Side-chain edits in an antibody Fv modelled against Cyanovirin-N

The target was Cyanovirin-N from Roridomyces roridus, possibly a single domain of the protein: MSFSQSSEDIRMEGPVLHARCRDEEGNWHHSSLNLNDFLGNNDGRLDPEGSNFFETCSGCGMNGSSIIAVLRQVDGSYDEVVMDLDQLIGNDNGRLVRA

The starting Fv, with heavy (HC) and light (LC) chains each numbered sequentially: VH: QVQLQHSGGGLEQPGGSLRISCAASGFDIKYEVMSWVRQAPGKGLQWVSTINSGGGSTHYADSVRGRFTVSRDTSKNMVYLQMNSLRVEDTALYYCVKLDYGSDFWGQGTLVTVSS VL: DIQMTQSPATLSVSPGETVTLSCRASQSIRLLLAWYRHKAGQAPMILVSGATNRASGAPARFSGSGYGTEFTLTITSLQSEDFAVYYCLQLSPSSRTFGQGTKVEVK

Computed backbone of the complex, before any changes:
Amino acid sequence: MSFSQSSEDIRMEGPVLHARCRDEEGNWHHSSLNLNDFLGNNDGRLDPEGSNFFETCSGCGMNGSSIIAVLRQVDGSYDEVVMDLDQLIGNDNGRLVRA
Amino acid sequence: QVQLQHSGGGLEQPGGSLRISCAASGFDIKYEVMSWVRQAPGKGLQWVSTINSGGGSTHYADSVRGRFTVSRDTSKNMVYLQMNSLRVEDTALYYCVKLDYGSDFWGQGTLVTVSS
Amino acid sequence: DIQMTQSPATLSVSPGETVTLSCRASQSIRLLLAWYRHKAGQAPMILVSGATNRASGAPARFSGSGYGTEFTLTITSLQSEDFAVYYCLQLSPSSRTFGQGTKVEVK
């Protein structure tokens, strides 16, 4: 089950993803995961092979399971990018983890 | 410390030309987005033009497109605005601005007056 | 060019009040919006970037929200330095547009 199907109140605070995640027994836990640790900015694209995307991000938020981020491109301009996090993020018994 | 030193302002007639410039110190404009913003007397802020880093692509407000040209000399750390076919409505205090994600720096501005 | 419309044009308030300023775009600008405070005789100060991200150095009493065409700046517990003109700015890769400004003045 994707983290988005087993979690609610999904939001960003800076680079940190927050959610209330359901464990295997049906209990709810607040969990967070710092996306700076494993998302980078590659010419205005979120890069799951990089890190520290927020250093060149002017703002971000969530739309469903997708992060929306405003990222700096190589020419210095900023534009919005969208990435679905369900393939990258999981819920391990009430805890957000990288999948 | 970051500084943006303006020069080249003054009085021109409608249809005339003027070049204003901005000397940057404390950072390298090669890696920064630099913009011109103006404020007409009693009016709000108006973006005029931008020169991006990396290749230096240029962008203009509709009101100045085709009349104004932004350029830079990265070896001298200078930004320029060439203003042609000046109109009375171009009268304003012109700011050179280092625009970046959350870290803007504004110069003191230079006055351009266009009147007959 | 995208038009940015701010409301109200002028807001008269007392220190310590909480206020909300509005900005509307003529078409969707997604999250590509910044807020500035401009005090007379000083350079404009960025307060919010990416519609919702408080800029480095901006006081914690400032917060932004919105997406698409409707945006707000909220100032809690107004301080004396907050009596100023506030601008929203749309920032796309190829264009920028300031709103006309909202003047916040002491009642």

All structures and binding outcomes below were computational predictions, and none was measured experimentally.

Round 1 made the edit LC Ser94Thr, at a CDR-L3 position with no stable target contact. It was predicted to strengthen binding, and the variant became the parent, the design on which further edits were made. Threonine made no stable contact either, so the interface did not explain the gain.

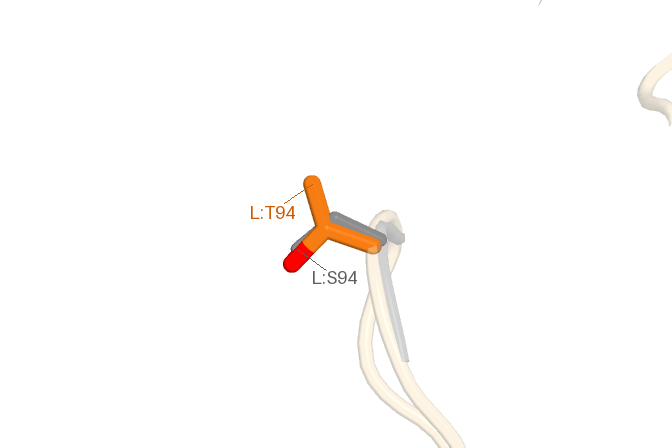
LC Ser94Thr, with no target residue near enough to draw; close-ups show old side chains in gray, new ones in orange and target residues in blue. These views use one predicted model apiece and draw its polar contacts as dashes; only those that persist from model to model count as bonds in the text.

Round 2 combined HC Tyr101Phe with LC Asn53Arg/Leu91Phe. HC Tyr101 (CDR-H3) had rested against target Ser58 and Tyr78, LC Asn53 (CDR-L2) against target Ser58 and Gly59, and LC Leu91 (CDR-L3) had only grazed target Tyr78. The variant was a better predicted binder and replaced the parent. HC Phe101 kept the same partners. LC Arg53 added hydrogen bonds to the backbone of target Phe54 and Cys57 and leaned on Phe54, while LC Phe91 settled against target Val70 and Tyr78. Elsewhere, HC Asp100 gained a hydrogen bond to target Tyr78, and HC Asn52 lost one to target Asp75. Arginine's reach and the fuller hydrophobic coverage by LC Phe91 plausibly contributed, although neither was tested alone.

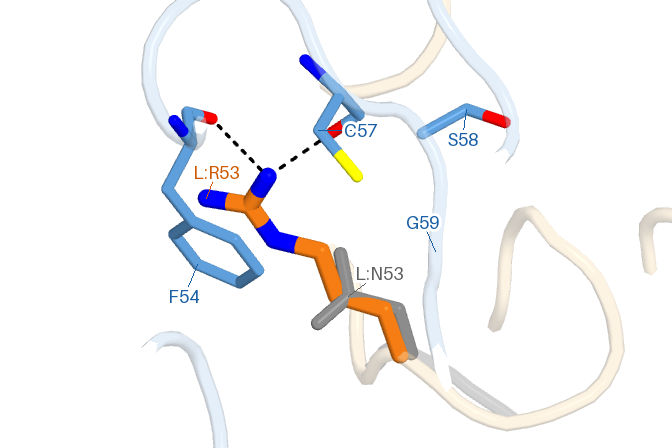
LC Asn53Arg beside target Phe54, Cys57, Ser58 and Gly59.

Round 3 tested LC Leu32Val/Arg53Ile. LC Leu32 (CDR-L1) had touched target Val70 and Asp79, and LC Arg53 had bonded to the backbone of target Phe54 and Cys57. The pair was expected to hurt binding severely and was discarded. The variant could not be placed reliably on the target, leaving its contacts unknown. Valine's shorter reach or isoleucine's lack of side-chain hydrogen-bond donors may have been responsible.

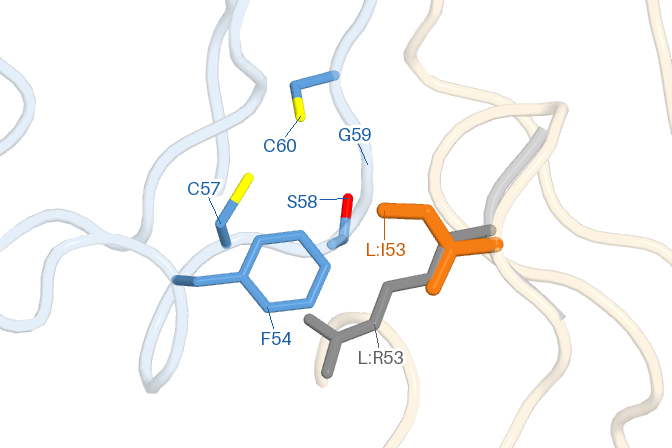
LC Arg53Ile, overlaid on the parent's pose, with target Phe54 and Cys57 through Cys60.

Round 4 joined HC Asp100Leu to LC Arg30Asn/Phe91Met. HC Asp100 (CDR-H3) had formed a salt bridge with target Arg72 and a hydrogen bond with Tyr78. LC Arg30 (CDR-L1) had paired with target Asp79 and touched Glu80, and LC Phe91 had covered target Val70 and Tyr78. Predicted binding weakened greatly, so the parent stayed. HC Leu100 and LC Met91 had no lasting contacts, while LC Asn30 bonded to the backbone of target Tyr78 and touched Asp79. The Fv shifted, and HC contacts with target Asp75 and Gly76 were lost. Removing charged and aromatic anchors together probably unsettled the interface.

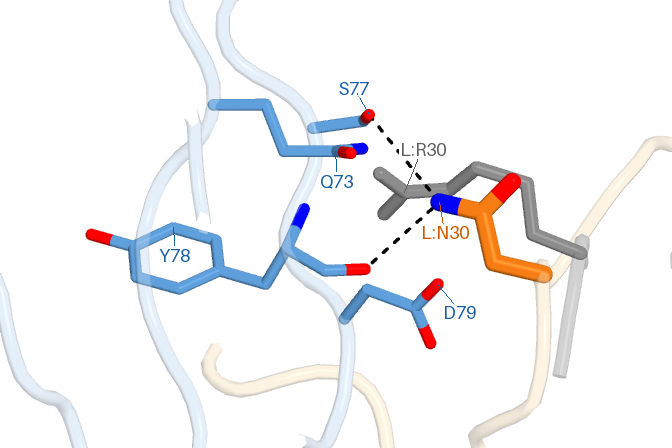
LC Arg30Asn, with the parent overlaid on the new pose, near target Gln73, Ser77, Tyr78 and Asp79.

Round 5 introduced LC Arg30Lys/Leu31Phe/Pro93Gly. LC Arg30 had formed a salt bridge with target Asp79, which LC Pro93 (CDR-L3) also touched. LC Leu31 (CDR-L1) had nestled against target Cys60, Ile68 and Val70, its backbone bonded to Glu80. This was a much poorer predicted binder and was dropped. No dependable model of the complex emerged. Phenylalanine may have fitted the hydrophobic patch badly, though an altered salt bridge or a loop loosened by glycine could also have mattered.

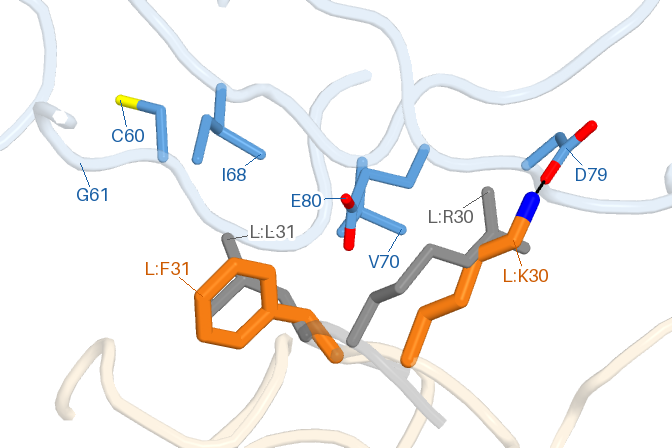
LC Arg30Lys/Leu31Phe with target Cys60, Gly61, Ile68, Val70, Asp79 and Glu80.

Round 6 made HC Ser53Ala/Asp100Glu/Gly102Pro. HC Ser53 (CDR-H2) had hydrogen-bonded to the backbone of target Asp75 and Gly76, HC Asp100 had engaged target Arg72 and Tyr78, and HC Gly102 (CDR-H3) had no stable partner. The set was predicted to be helpful and was carried forward. HC Ala53 kept the backbone-to-backbone bond with target Asp75 and rested against that residue. Neither HC Glu100 nor Pro102 held a contact, but HC Phe101 now reached target Cys57. The salt bridge from HC position 100 was thus dispensable in this setting. Proline may have steadied CDR-H3, but its effect was not isolated.

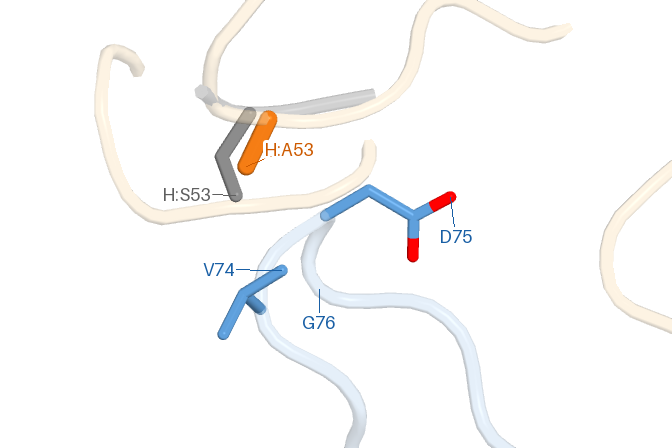
HC Ser53Ala next to target Val74, Asp75 and Gly76.

Round 7 tested LC Ser49Pro, at a framework residue that had lightly brushed target Ser58 and Gly59. The edit was expected to hurt and was not kept. Proline still grazed target Ser58, but LC Leu31 lost contact with target Ile68. Proline restricts the backbone and lacks an amide hydrogen, so it may have distorted the support for neighbouring loops.

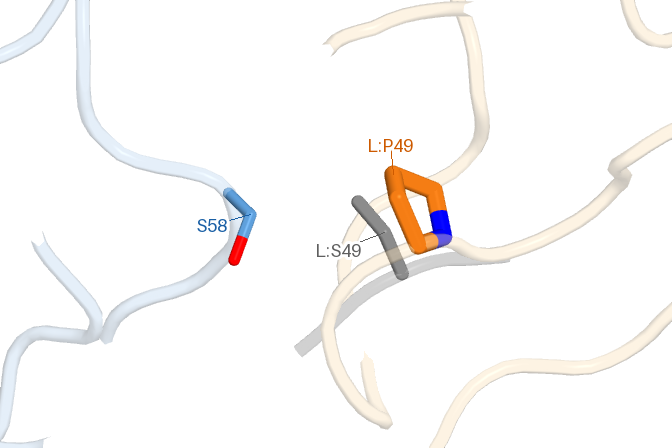
LC Ser49Pro beside target Ser58.

Round 8 paired HC Val33Gln with LC Pro93Lys. The valine (CDR-H1) had lain against target Gly76, and the proline against target Ser77 and Asp79. Together the edits were predicted to strengthen binding, giving a new parent. HC Gln33 stayed on target Gly76, whereas LC Lys93 had no stable partner. LC Ser49 and Gly50 gained hydrogen bonds to target Ser58, LC Leu32 exchanged target Asp79 for Tyr78, and HC Phe101 left target Cys57 and Ser58. The benefit may have come indirectly, through this resettling of the light chain.

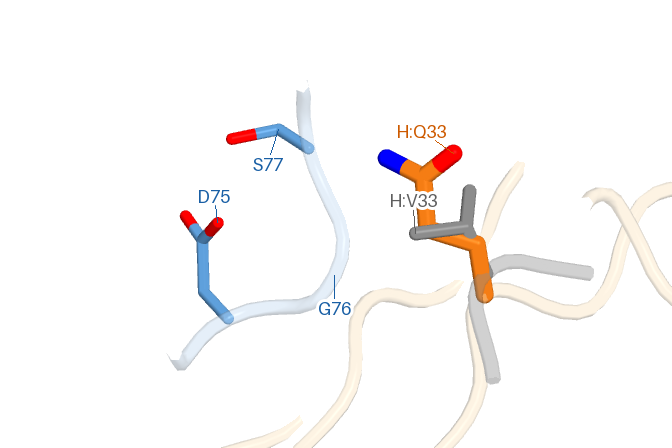
HC Val33Gln with target Asp75, Gly76 and Ser77.

Round 9 made HC Ser57Ile, at a CDR-H2 position without a stable target contact. It was predicted to be very harmful, and the parent was retained. Isoleucine also found no partner. However, HC Tyr31 lost its backbone hydrogen bond to target Arg72, and HC Ala53 lost its hold on target Asp75, although HC Glu100 gained a salt bridge to target Arg72. The bulkier, branched residue may have reshaped CDR-H2 and so disturbed contacts that it did not make itself.

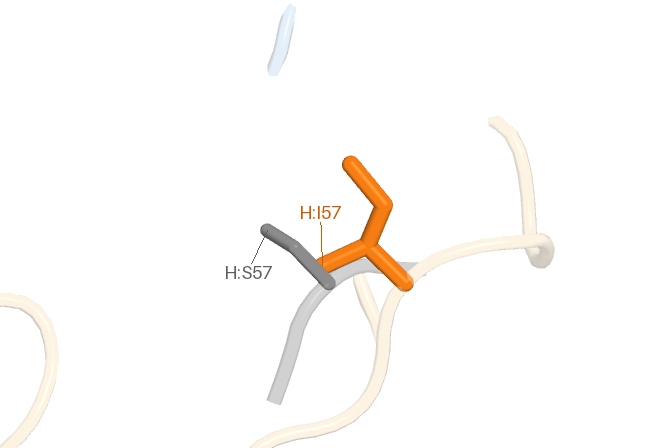
HC Ser57Ile, with no target residue close enough to show.

Round 10 tried HC Asn52Ile/Phe101Tyr. HC Asn52 (CDR-H2) had skimmed target Asp75, and HC Phe101 had met target Tyr78 through packing and a backbone hydrogen bond. The result was a far poorer predicted binder and was set aside. HC Ile52 pressed against target Asp75, while HC Tyr101 kept the Tyr78 contacts and added target Ser58. LC Lys93 gained a salt bridge to target Asp75, and LC Leu32 moved from target Tyr78 back to Asp79. These contacts did not readily explain the loss. Since tyrosine had been accommodated in the starting design, a nonpolar side chain beside the target's aspartate was the likelier, though unproven, cause.

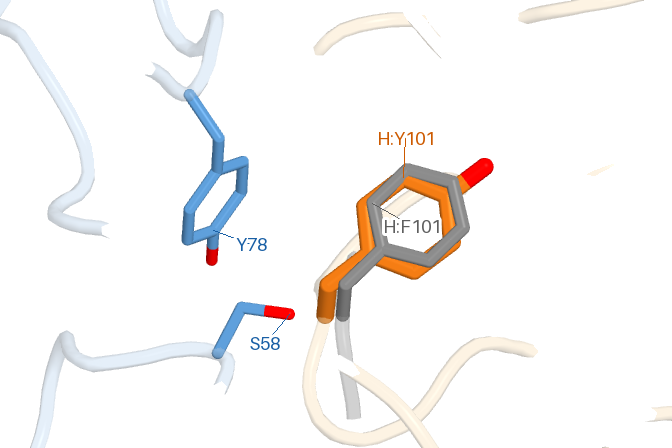
HC Phe101Tyr near target Ser58 and Tyr78.

Round 11 introduced HC Asp28Thr/Ile29Val in CDR-H1, where neither residue had a lasting target contact. The edits were predicted to be harmless but brought no clear gain, so the parent was unchanged. The new residues likewise made no stable contacts, which probably accounted for the tolerance.

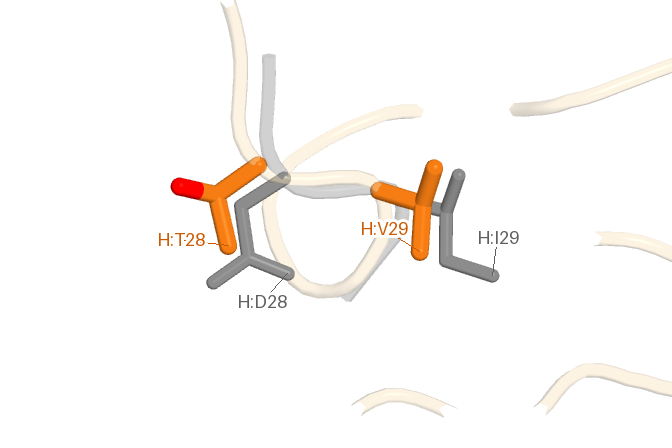
HC Asp28Thr/Ile29Val, with no target residue within drawing range.

Round 12 changed CDR-H2 with HC Asn52His/Gly54Tyr/Ser57Ile. Of the old residues, only HC Asn52 had a contact, a faint one with target Asp75. The combination was predicted to weaken binding and was rejected. HC His52 hydrogen-bonded to target Asp75, HC Tyr54 lay against target Val74, and HC Gln33 gained a bond to the backbone of target Gly76. HC Ile57 again had no stable partner, and the cost it had shown alone may have outweighed these additions.

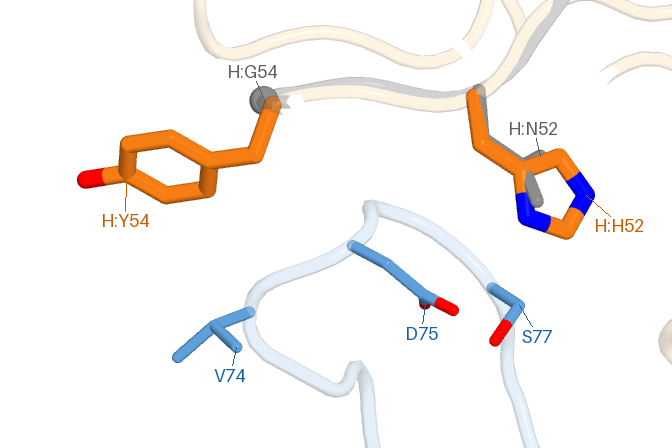
HC Asn52His/Gly54Tyr with target Val74, Asp75 and Ser77.

Round 13 combined HC Asn52His/Ser57Ile with LC Thr52Ser. HC Asn52 had grazed target Asp75, HC Ser57 had lacked a partner, and LC Thr52 (CDR-L2) had hydrogen-bonded to the backbone of target Cys60. A poorer predicted binder resulted, and the parent remained. HC His52 only brushed target Asp75 and Ser77, HC Ile57 stayed unengaged, and LC Ser52 scarcely reached target Cys60. LC Leu31, Ser49 and Tyr67 lost packing against target Cys60, Ser58 and Ile68, respectively. HC Ile57 was again suspect, and threonine's methyl group may also have helped orient its hydroxyl.

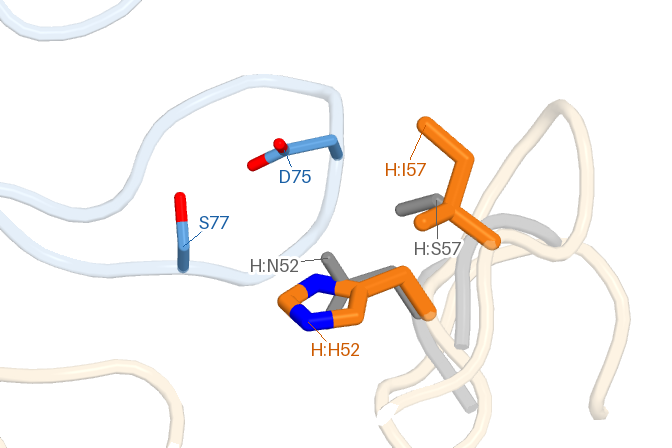
HC Asn52His/Ser57Ile with target Asp75 and Ser77.

Round 14 joined HC Tyr31Asp to LC Arg53Phe/Phe91Gln. The backbone of HC Tyr31 (CDR-H1) had bonded to target Arg72, LC Arg53 had engaged target Phe54, Cys57 and Ser58, and LC Phe91 had covered target Ser58, Val70 and Tyr78. The edits were expected to hurt greatly and were not adopted. In a shifted pose, HC Asp31 hardly met target Arg72, LC Phe53 lay along target Gly59 through Gly61, and LC Gln91 touched target Tyr78 and bonded to it backbone to backbone. Some polar HC contacts appeared, but HC Glu32 lost its salt bridge to target Arg72, and HC Ala53 released target Asp75. Losing arginine's hydrogen bonds and the ring at LC position 91 plausibly let the Fv slide.

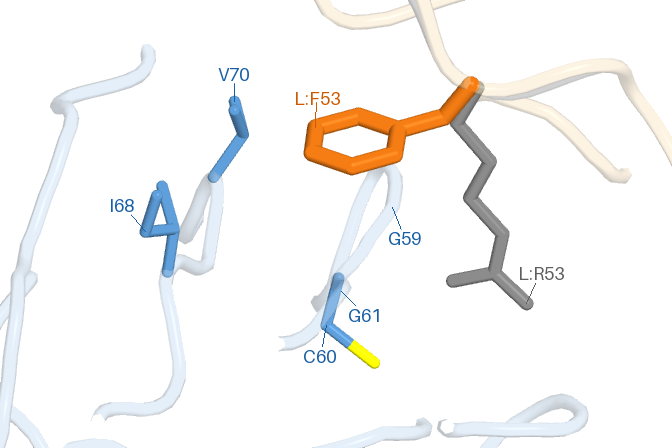
LC Arg53Phe, with the parent overlaid on the new pose, near target Gly59, Cys60, Gly61, Ile68 and Val70.

Round 15 tested LC Leu31Lys. The leucine had sat against target Cys60, Ile68 and Val70, with its backbone bonded to Glu80. The edit was predicted to weaken binding sharply and was discarded. The Fv adopted a different pose, in which lysine touched only target Glu80. The hydrophobic patch apparently could not accommodate a charged side chain in place of leucine.

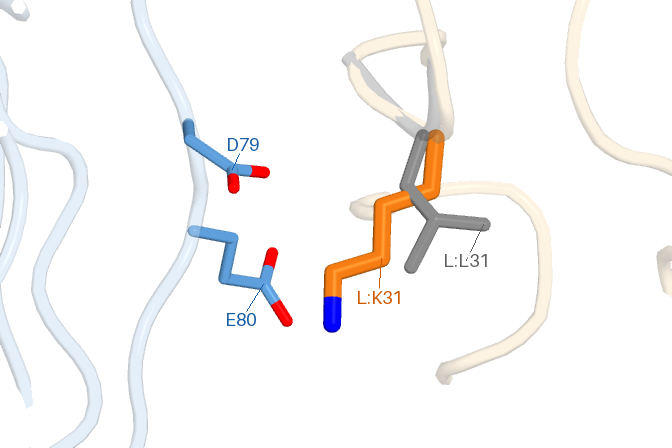
LC Leu31Lys, with the parent overlaid on the new pose, beside target Asp79 and Glu80.

The best design was the parent from round 8, a far better predicted binder than the start, with a confidently modelled interface. It carried HC Val33Gln/Ser53Ala/Asp100Glu/Tyr101Phe/Gly102Pro and LC Asn53Arg/Leu91Phe/Pro93Lys/Ser94Thr.

Its sequence was: VH: QVQLQHSGGGLEQPGGSLRISCAASGFDIKYEQMSWVRQAPGKGLQWVSTINAGGGSTHYADSVRGRFTVSRDTSKNMVYLQMNSLRVEDTALYYCVKLEFPSDFWGQGTLVTVSS VL: DIQMTQSPATLSVSPGETVTLSCRASQSIRLLLAWYRHKAGQAPMILVSGATRRASGAPARFSGSGYGTEFTLTITSLQSEDFAVYYCLQFSKTSRTFGQGTKVEVK

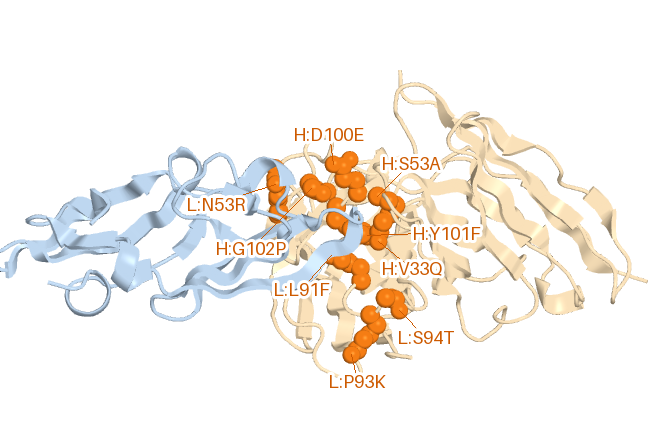
The final complex, with the target in pale blue, the binder in pale orange and side chains that differ from the start as orange spheres.

Overall, the predictions favored nonpolar side chains over the target's strands: leucine at LC 31 against target Cys60, Ile68 and Val70, leucine at LC 32 and phenylalanine at LC 91 against target Val70 and Tyr78, and an aromatic ring at HC 101 on target Tyr78. Around this core they favored polar partners, with LC Arg53 bonding to the backbone of target Phe54 and Cys57, LC Arg30 pairing with target Asp79, HC Glu32 with target Arg72, and LC Tyr67 bonding to target Glu80. Small residues supplied further hydrogen bonds, from LC Ser49 and Gly50 to target Ser58, LC Thr52 to target Cys60, and the HC Ala53 backbone to target Asp75. Single edits argued against lysine at LC 31, proline at LC 49 and isoleucine at HC 57. Combined edits argued less directly against nonpolar residues at LC 53 or HC 52, and against replacing LC Arg30 or Phe91. Variants that added contacts around target Asp75 were not necessarily better predicted binders.